Changing a nanobody against a (2Fe-2S) ferredoxin domain-containing protein

The target is a (2Fe-2S) ferredoxin domain-containing protein from Eubacteriales, possibly one domain of a longer chain, and the binder is a nanobody. Residues are numbered sequentially along each chain. Every structure and every effect on binding described here was computed, by a model that predicts the complex and judges its interface; nothing was measured.

Target sequence: MIELNVCIGSSCHVNGAHNVATSFQHLIEEYGLHDQINFAASFCMRQCGAQGVSVRLNGEPHRIAAESARTWFRENVLPLAGK

Starting nanobody: QVQLVESGGGLVQPGGSLRLSCAASGSDLSIKATGWYRQAPGKQRELVAHIYPDGRIDYADSVKGRFTISRDNAKNTVYLQMNSLKPEDTAVYYCNERPVEETPDGLTINYGKASWGQGTQVTVSS

The predicted pose of the binder on its target:
């Protein structure tokens, strides 16, 4: 089971986290990955001063631009699902 | 069994207003992450607004200042007040709800367990 978590904390000035989450949801549906990915979104406490959107993939932290979410998913998540 | 029923859509002129309602049964929206989404023909479904159990609210940039999400816990209903409507707001509007869990990462929303309504059409045209 692939663990994918997007930070959606409202106390930080991270823009586009909800767009990242929506993009990931669409890609999971598009590639039929519901049974392989445990997708969640969490309120992260530590987003002050940071650029981009915080994402965890199998516990590993990543920081991505919202506009790069689909490309990042295809490059980093799809290989883990054997796609 | 969770059931979400949207209402309040319709045809309205540019600059007009509509109020959408999402009434829930089988789920207590006061402890869920509830959102409004919209899908225009030929486009992907996009987030419009979220309201969370602790009262935090997120809006898409395209609707900030024009739309207001609110929740009436006594009626188990979430609303979307839409003002200054534009033709670009034309879409089917859906509400959803997602469970929220406490985890070491804080309050966490499970995206794999969403319940969706059937949608209500909003058309903004002369």
């Amino acid at each position: 089971m692939i663990e994918l978590n997007v930070c959606i904390g409202s106390s930080c000035h991270v823009n586009g986290a909800h767009n990242v989450a929506t993009s990931f949801q669409h890609l999971i549906e598009e590639y039929g990955l519901h049974d392989q990915i445990n997708f969640a979104a969490s309120f992260c406490m530590r987003q002050c001063g940071a650029q981009g959107v915080s994402v965890r993939l199998n516990g590993e932290p990543h920081r991505i631009a919202a506009e790069s979410a689909r490309t990042w998913f295809r490059e980093n998540v799809l290989p883990l699902a054997g796609k | 069994q969770v059931q979400l029923v949207e209402s309040g859509g319709g045809l309205v002129q540019p600059g007009g207003s509509l109020r959408l309602s999402c009434a829930a049964s089988g789920s207590d929206l006061s402890i869920k992450a509830t959102g409004w989404y919209r899908q225009a023909p030929g486009k992907q479904r996009e987030l419009v607004a979220h309201i969370y159990p602790d009262g935090r609210i997120d809006y898409a940039d395209s609707v900030k200042g024009r739309f207001t999400i609110s929740r009436d816990n006594a009626k188990n209903t979430v609303y979307l007040q839409m003002n200054s409507l534009k033709p670009e707001d034309t879409a089917v509007y859906y509400c959803n709800e997602r469970p929220v869990e406490e985890t070491p990462d804080g309050l966490t929303i499970n995206y794999g367990k969403a319940s969706w309504g059937q949608g209500t059409q909003v058309t903004v045209s002369s």

Trial 1. The mutations were Y52L in CDR2 and Y111I in CDR3. Y52 lay against the target's I8 and F43. Y111 covered A21, F39, A40 and A41, and its backbone hydrogen-bonded with that of F39. The double mutant was predicted to bind far more weakly, so the starting design remained the current lead. The model gave no reliable placement for either new side chain. Both mutations replaced an aromatic ring with a smaller aliphatic group, which probably cost contact area, though the pair cannot be separated.

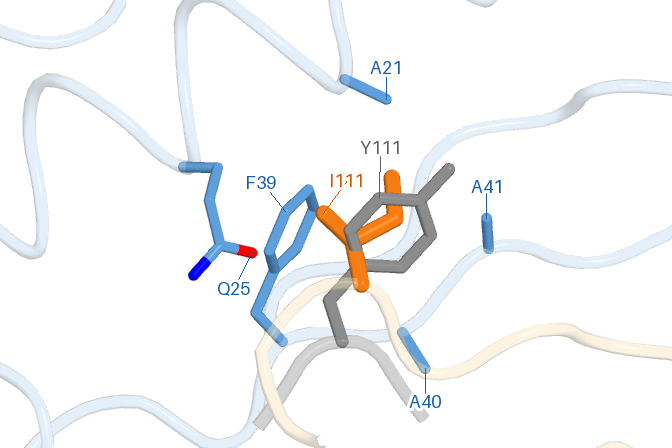
Y111I with the target's A21, Q25, F39, A40 and A41, the variant laid onto the earlier design's pose; the old side chain is gray, the new one orange and the target blue. In every panel, a dashed line is a polar contact in that particular model; the text counts only contacts that most of the models share.

Trial 2. D105S and G112P both fell in CDR3. D105 formed a salt bridge with the target's R56, while G112 only grazed F39. By the model, this version was far less likely to bind, and the lead did not change. No dependable contacts could be read for S105 or P112. Serine carries no charge to pair with R56, and proline stiffens the backbone; either may have contributed.

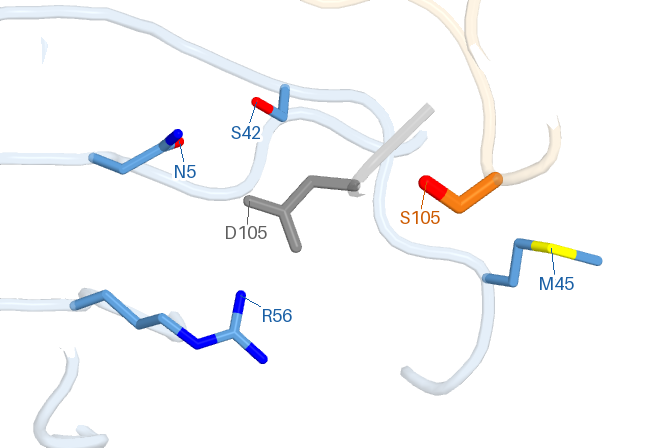
D105S with the target's N5, S42, M45 and R56, the variant laid onto the earlier design's pose.

Trial 3. Positions 52 and 111 changed again, this time as Y52R and Y111W. The tyrosines being replaced still touched I8 and F43 from CDR2, and A21, F39, A40 and A41 from CDR3. The model expected weaker binding, a plain loss, and the mutations were not kept. Neither new residue was placed with confidence. Arginine brings a charge to the greasy surface of I8 and F43, and tryptophan is bulkier than tyrosine, so one or both may have fitted poorly.

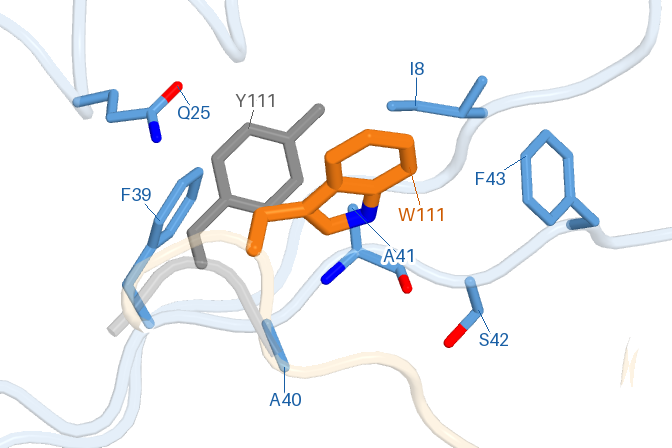
Y111W with the target's I8, Q25, F39, A40, A41, S42 and F43.

Trial 4. R56K and D58P were both in CDR2. The binder's R56 rested on the target's F43, whereas D58 had no lasting contact with the target. Predicted binding was about the same, and the current lead was retained. K56 did no more than brush S10, but P58 settled against H13 and the neighboring D54 moved onto F43. These gains may have offset the loss of arginine's contact with F43.

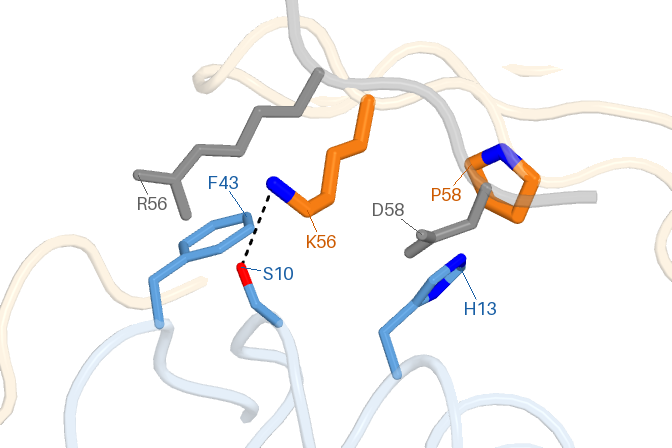
R56K and D58P with the target's S10, H13 and F43.

Trial 5. L107W and Y111I altered two CDR3 residues. L107 packed against the target's F43 and shared a backbone-to-backbone hydrogen bond with it; Y111 held the patch formed by A21, F39, A40 and A41. The design was predicted to bind far more weakly, leaving the lead in place. The new contacts were too uncertain to interpret. Tryptophan is much larger than leucine, and isoleucine lacks tyrosine's ring, so both ends of this loop segment may have lost their fit.

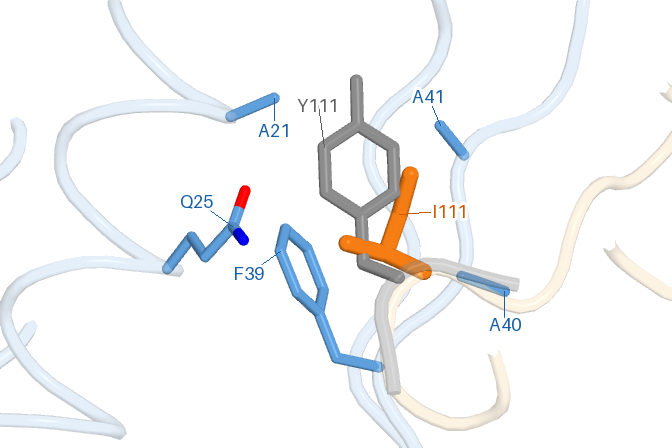
Y111I with the target's A21, Q25, F39, A40 and A41.

Trial 6. This trial paired Y52Q in CDR2 with N110L in CDR3. Y52 covered I8 and F43, while N110 made only slight contact with N38, F39 and A40. The model judged the result far less likely to bind, and it was set aside. Neither replacement had a trustworthy position. Glutamine is polar and has no ring to lay on I8 and F43, a plausible part of the loss; the faint contacts of N110 say little about its share.

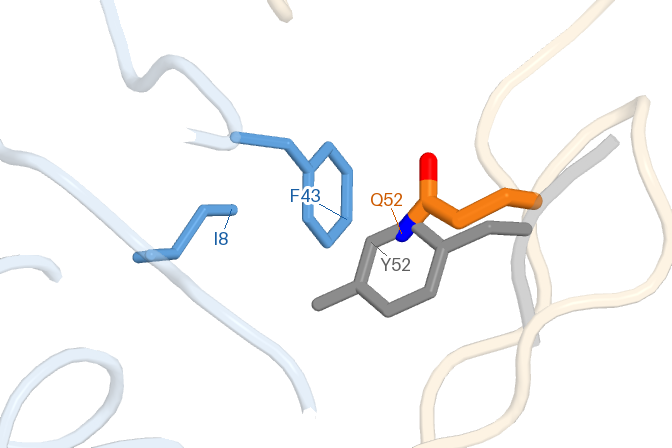
Y52Q with the target's I8 and F43.

Trial 7. D58E in CDR2 was combined with N110T in CDR3. D58 had no steady partner on the target, and N110 grazed N38, F39 and A40. Despite these modest starting contacts, predicted binding was far weaker, and the lead stood. E58 and T110 could not be placed reliably. Glutamate keeps the negative charge of aspartate, so charge alone offers no explanation, and the contacts do not account for so large a drop.

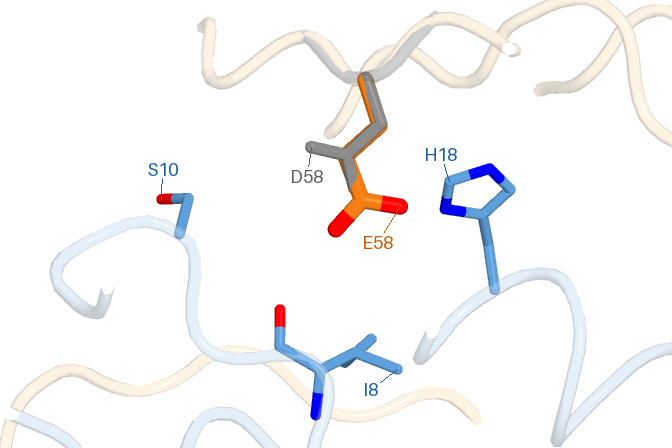
D58E with the target's I8, S10 and H18, the variant laid onto the earlier design's pose.

Trial 8. The mutations were Y52M and Y111T. As before, Y52 lay on I8 and F43, and Y111 on A21, F39, A40 and A41. The pair was far less likely to bind, by the model, and was not carried forward. Confident contacts were again missing at both positions. Methionine is greasy but not aromatic, and threonine is much smaller than tyrosine, which suggests that the lost rings mattered at one site or both.

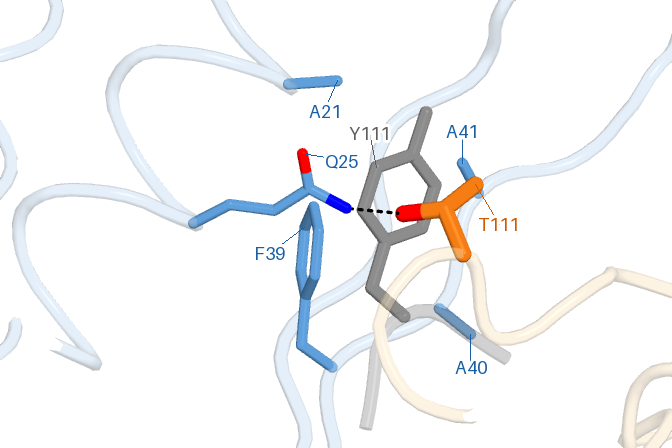
Y111T with the target's A21, Q25, F39, A40 and A41.

Trial 9. D105N and G112F returned to two CDR3 positions. D105 paired by charge with the target's R56, and G112 lay lightly beside F39. Weaker binding was predicted, and the lead was unchanged. The model did not settle on positions for N105 or F112. Asparagine is close to aspartate in size but neutral, while phenylalanine is far larger than glycine; a lost charge pair, crowding or both could be responsible.

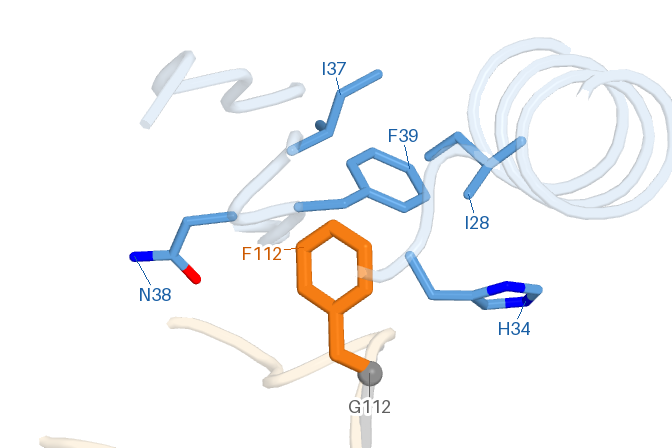
G112F with the target's I28, H34, I37, N38 and F39, the variant laid onto the earlier design's pose.

Trial 10. Y52I and R56H changed two CDR2 residues that shared a target partner: Y52 touched I8 and F43, and the binder's R56 touched F43. Predicted binding fell by a large margin, so the lead remained. No firm contacts were modelled for I52 or H56. Isoleucine has no aromatic ring, and histidine is shorter than arginine, so the cover over F43 was probably reduced.

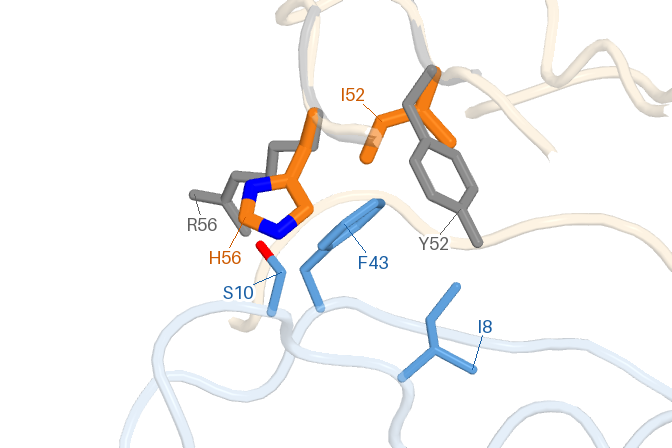
Y52I and R56H with the target's I8, S10 and F43, the variant laid onto the earlier design's pose.

Trial 11. Y52F and D58H were both in CDR2. Y52 still lay across I8 and F43, and D58 still lacked a steady target contact. This version was predicted to bind more tightly and became the current lead. F52 kept both of the tyrosine's partners, while H58 gained packing against the target's H18. Y111 lost its contact with A40. A retained ring at 52 and a new aromatic contact at 58 fit the improvement, but the trial does not divide the credit between them.

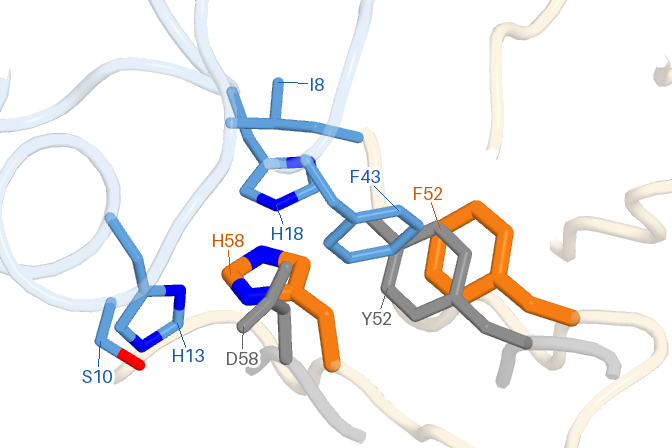
Y52F and D58H with the target's I8, S10, H13, H18 and F43.

Trial 12. H58D restored the starting residue in CDR2, and R98Q changed the start of CDR3. In the new lead, H58 packed against H18, and R98 lightly touched the target's Q25. The combination was far less likely to bind, by the model, and H58 and R98 were both kept. The replacements had no dependable contacts. Aspartate removed the ring beside H18, and glutamine removed the positive charge at 98; either loss could have hurt.

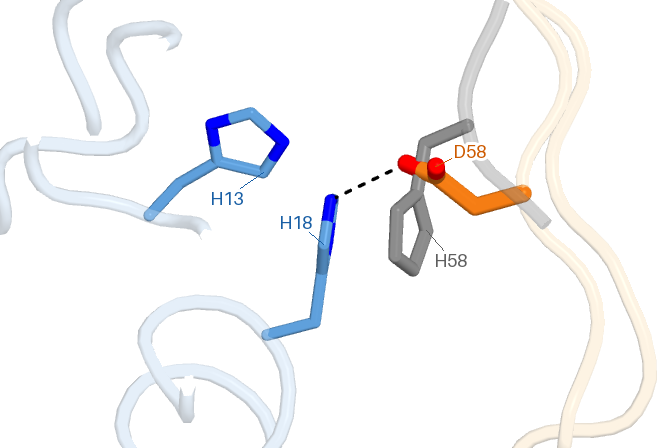
H58D with the target's H13 and H18.

Trial 13. N110M and G112T were neighboring changes in CDR3. Both N110 and G112 made only light contact with F39. The model predicted tighter binding, and both mutations entered the current lead. M110 remained a light contact, now reaching A40 as well as F39. T112 packed against N38 and F39 and formed a backbone-to-backbone hydrogen bond with F39. Threonine's small side chain offers more surface than glycine, which may have helped, although M110 could also have contributed.

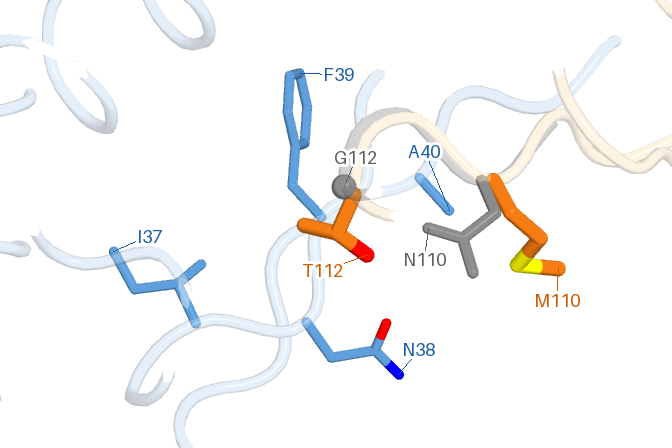
N110M and G112T with the target's I37, N38, F39 and A40.

Trial 14. Y59T in CDR2 was joined with L107S in CDR3. Y59 brushed the target's N15, whereas L107 packed against F43 and hydrogen-bonded with it backbone to backbone. Binding was predicted to be far weaker, and the lead held. Neither T59 nor S107 was placed with confidence. Serine is small and polar, a poor substitute for leucine beside F43, but the loss of tyrosine's ring at 59 may also have mattered.

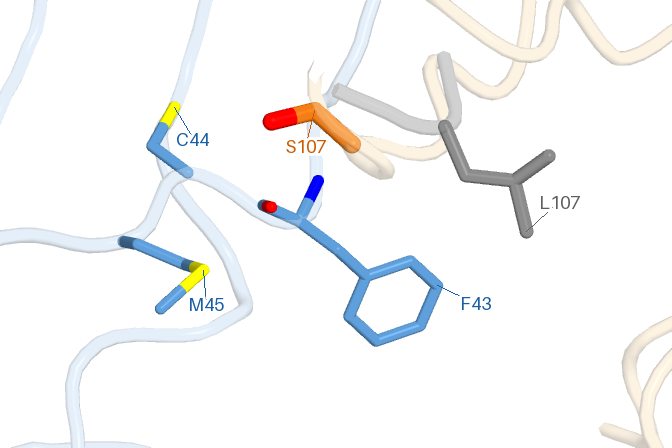
L107S with the target's F43, C44 and M45, the variant laid onto the earlier design's pose.

Trial 15. Y59F removed only a hydroxyl in CDR2, and T108Q lengthened a polar CDR3 side chain. Y59 lightly touched N15, while T108 hydrogen-bonded to S42. The model saw about the same binding, so the lead was not replaced. F59 kept the light touch on N15. Q108 packed against A40 instead of bonding to S42, and the salt bridge between D105 and the target's R56 disappeared. The new packing may have made up for the lost polar contacts.

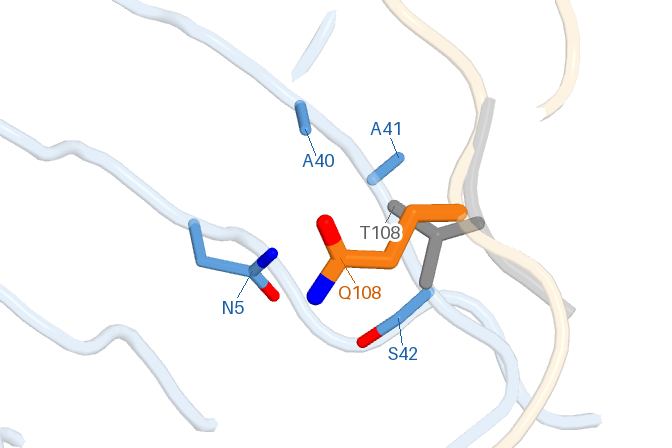
T108Q with the target's N5, A40, A41 and S42.

Trial 16. D105G and L107K were both in CDR3. D105 bridged to the target's R56, and L107 met F43 through both packing and a backbone hydrogen bond. The mutant was predicted to bind far more weakly, and neither change was kept. Contacts for G105 and K107 were unresolved. Glycine has no side chain to pair with R56, and lysine brings a charge to a greasy contact, so both changes are plausible sources of the loss.

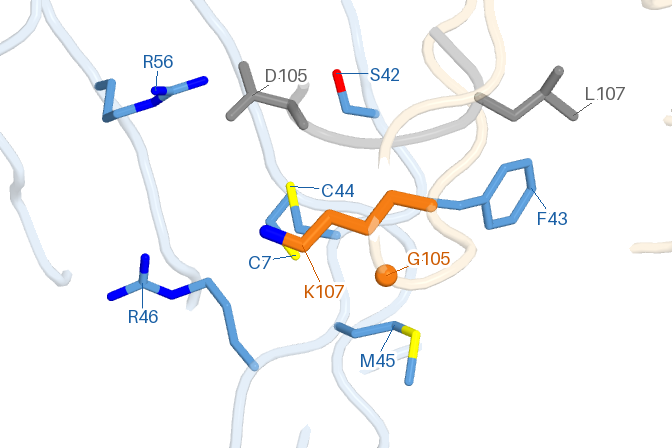
D105G and L107K with the target's C7, S42, F43, C44, M45, R46 and R56, the variant laid onto the earlier design's pose.

Trial 17. L107P and Y111D also altered CDR3. L107 again contacted F43, while Y111 packed against A21, F39 and A41 and kept its backbone hydrogen bond with F39. By the model, the new version was far less likely to bind, and the lead was unchanged. Neither P107 nor D111 had a reliable pose. Proline restricts the backbone, and aspartate puts a charge where an aromatic ring had met a largely greasy surface; the trial cannot rank the two effects.

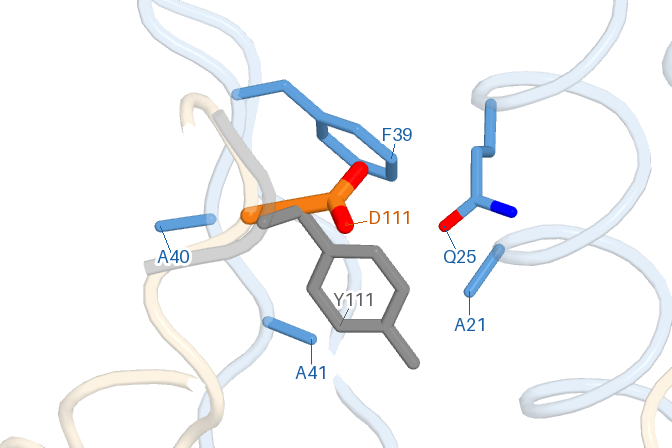
Y111D with the target's A21, Q25, F39, A40 and A41, the variant laid onto the earlier design's pose.

Trial 18. R56S in CDR2 was paired with R98P in CDR3. The binder's R56 packed against F43, and R98 hydrogen-bonded to Q25. Weaker binding was predicted, and both arginines stayed. S56 and P98 made no steady target contact. Elsewhere, Y37 gained a hydrogen bond to Q25, L47 reached T22 and P53 reached F43, but Q44 lost H26, Y111 lost A21 and T112 lost its packing on F39. The short replacements probably could not reach the arginines' partners, and the gains evidently did not compensate.

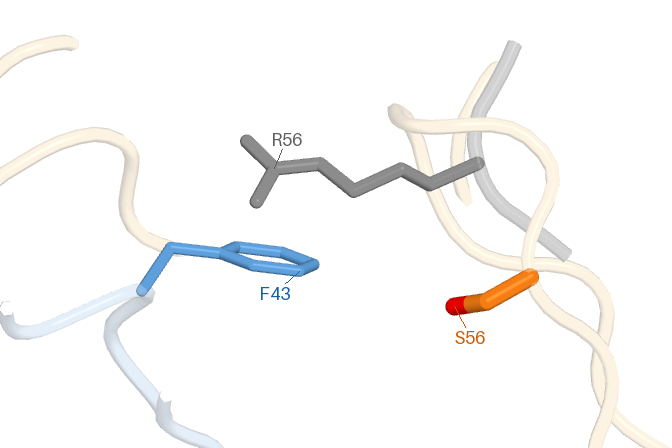
R56S with the target's F43.

Trial 19. R98K and T108Q were both in CDR3. R98 hydrogen-bonded to Q25, and T108 to S42. The model predicted tighter binding, and the pair became the current lead. K98 only grazed Q25, and Q108 lightly touched N5, A40, A41 and S42. The D105 salt bridge and L107's packing on F43 were lost, while M110 packed against A40 and T112 gained I28 and H34. The added packing may have outweighed the losses, but the contacts do not fully explain the gain.

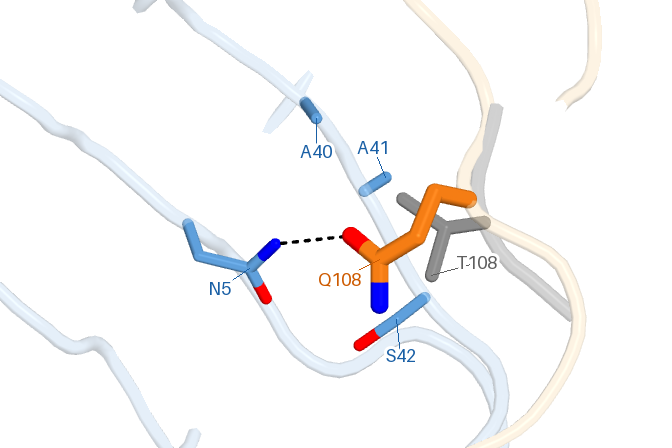
T108Q with the target's N5, A40, A41 and S42.

The design from trial 19 was the overall best, and was predicted to bind far more tightly than the starting nanobody. It carries Y52F, D58H, R98K, T108Q, N110M and G112T.

Final nanobody: QVQLVESGGGLVQPGGSLRLSCAASGSDLSIKATGWYRQAPGKQRELVAHIFPDGRIHYADSVKGRFTISRDNAKNTVYLQMNSLKPEDTAVYYCNEKPVEETPDGLQIMYTKASWGQGTQVTVSS

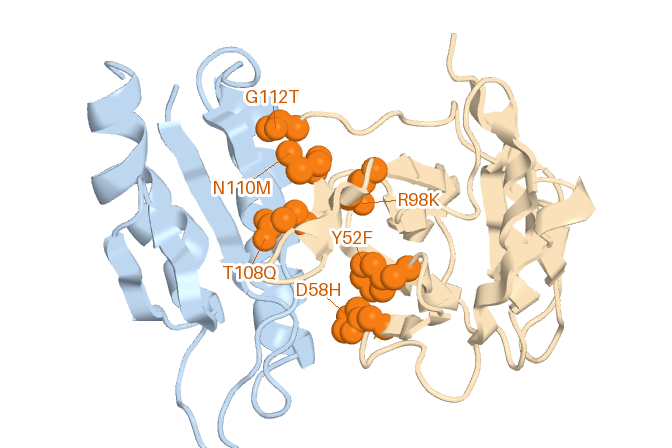
The whole final complex, with the target in pale blue, the binder in pale orange and the side chains that differ from the start shown as orange spheres.

What this target wants, as far as the predictions show, is a binder that covers two neighboring greasy areas and follows the strand around F39 to A41. In CDR2, position 52 favors an aromatic ring over I8 and F43: phenylalanine was in an improved design, while leucine, isoleucine, methionine, glutamine and arginine all appeared in weaker ones. Histidine at 58 suits the area around V14, N15 and H18, and arginine at 56 is a sound choice beside F43. Lysine at 56 was tolerated in one pairing; histidine and serine came with losses.

In CDR3, the predictions favor keeping Y111, which meets A21, Q25, F39 and A41; every replacement tried there accompanied weaker predicted binding. L107 is also best left alone, although its packing on F43 was absent from the final design. Threonine at 112 adds contacts with I28, H34 and F39, whereas proline and phenylalanine appeared in weaker designs. Methionine at 110 accompanied a gain, but leucine and threonine did not. A positive side chain at 98 looks preferable to glutamine or proline, and glutamine at 108 is acceptable.

D105 calls for caution: its replacements all came with losses, yet its salt bridge was missing from the best design. Most of these lessons rest on paired mutations, so they are preferences to test one at a time, not settled rules.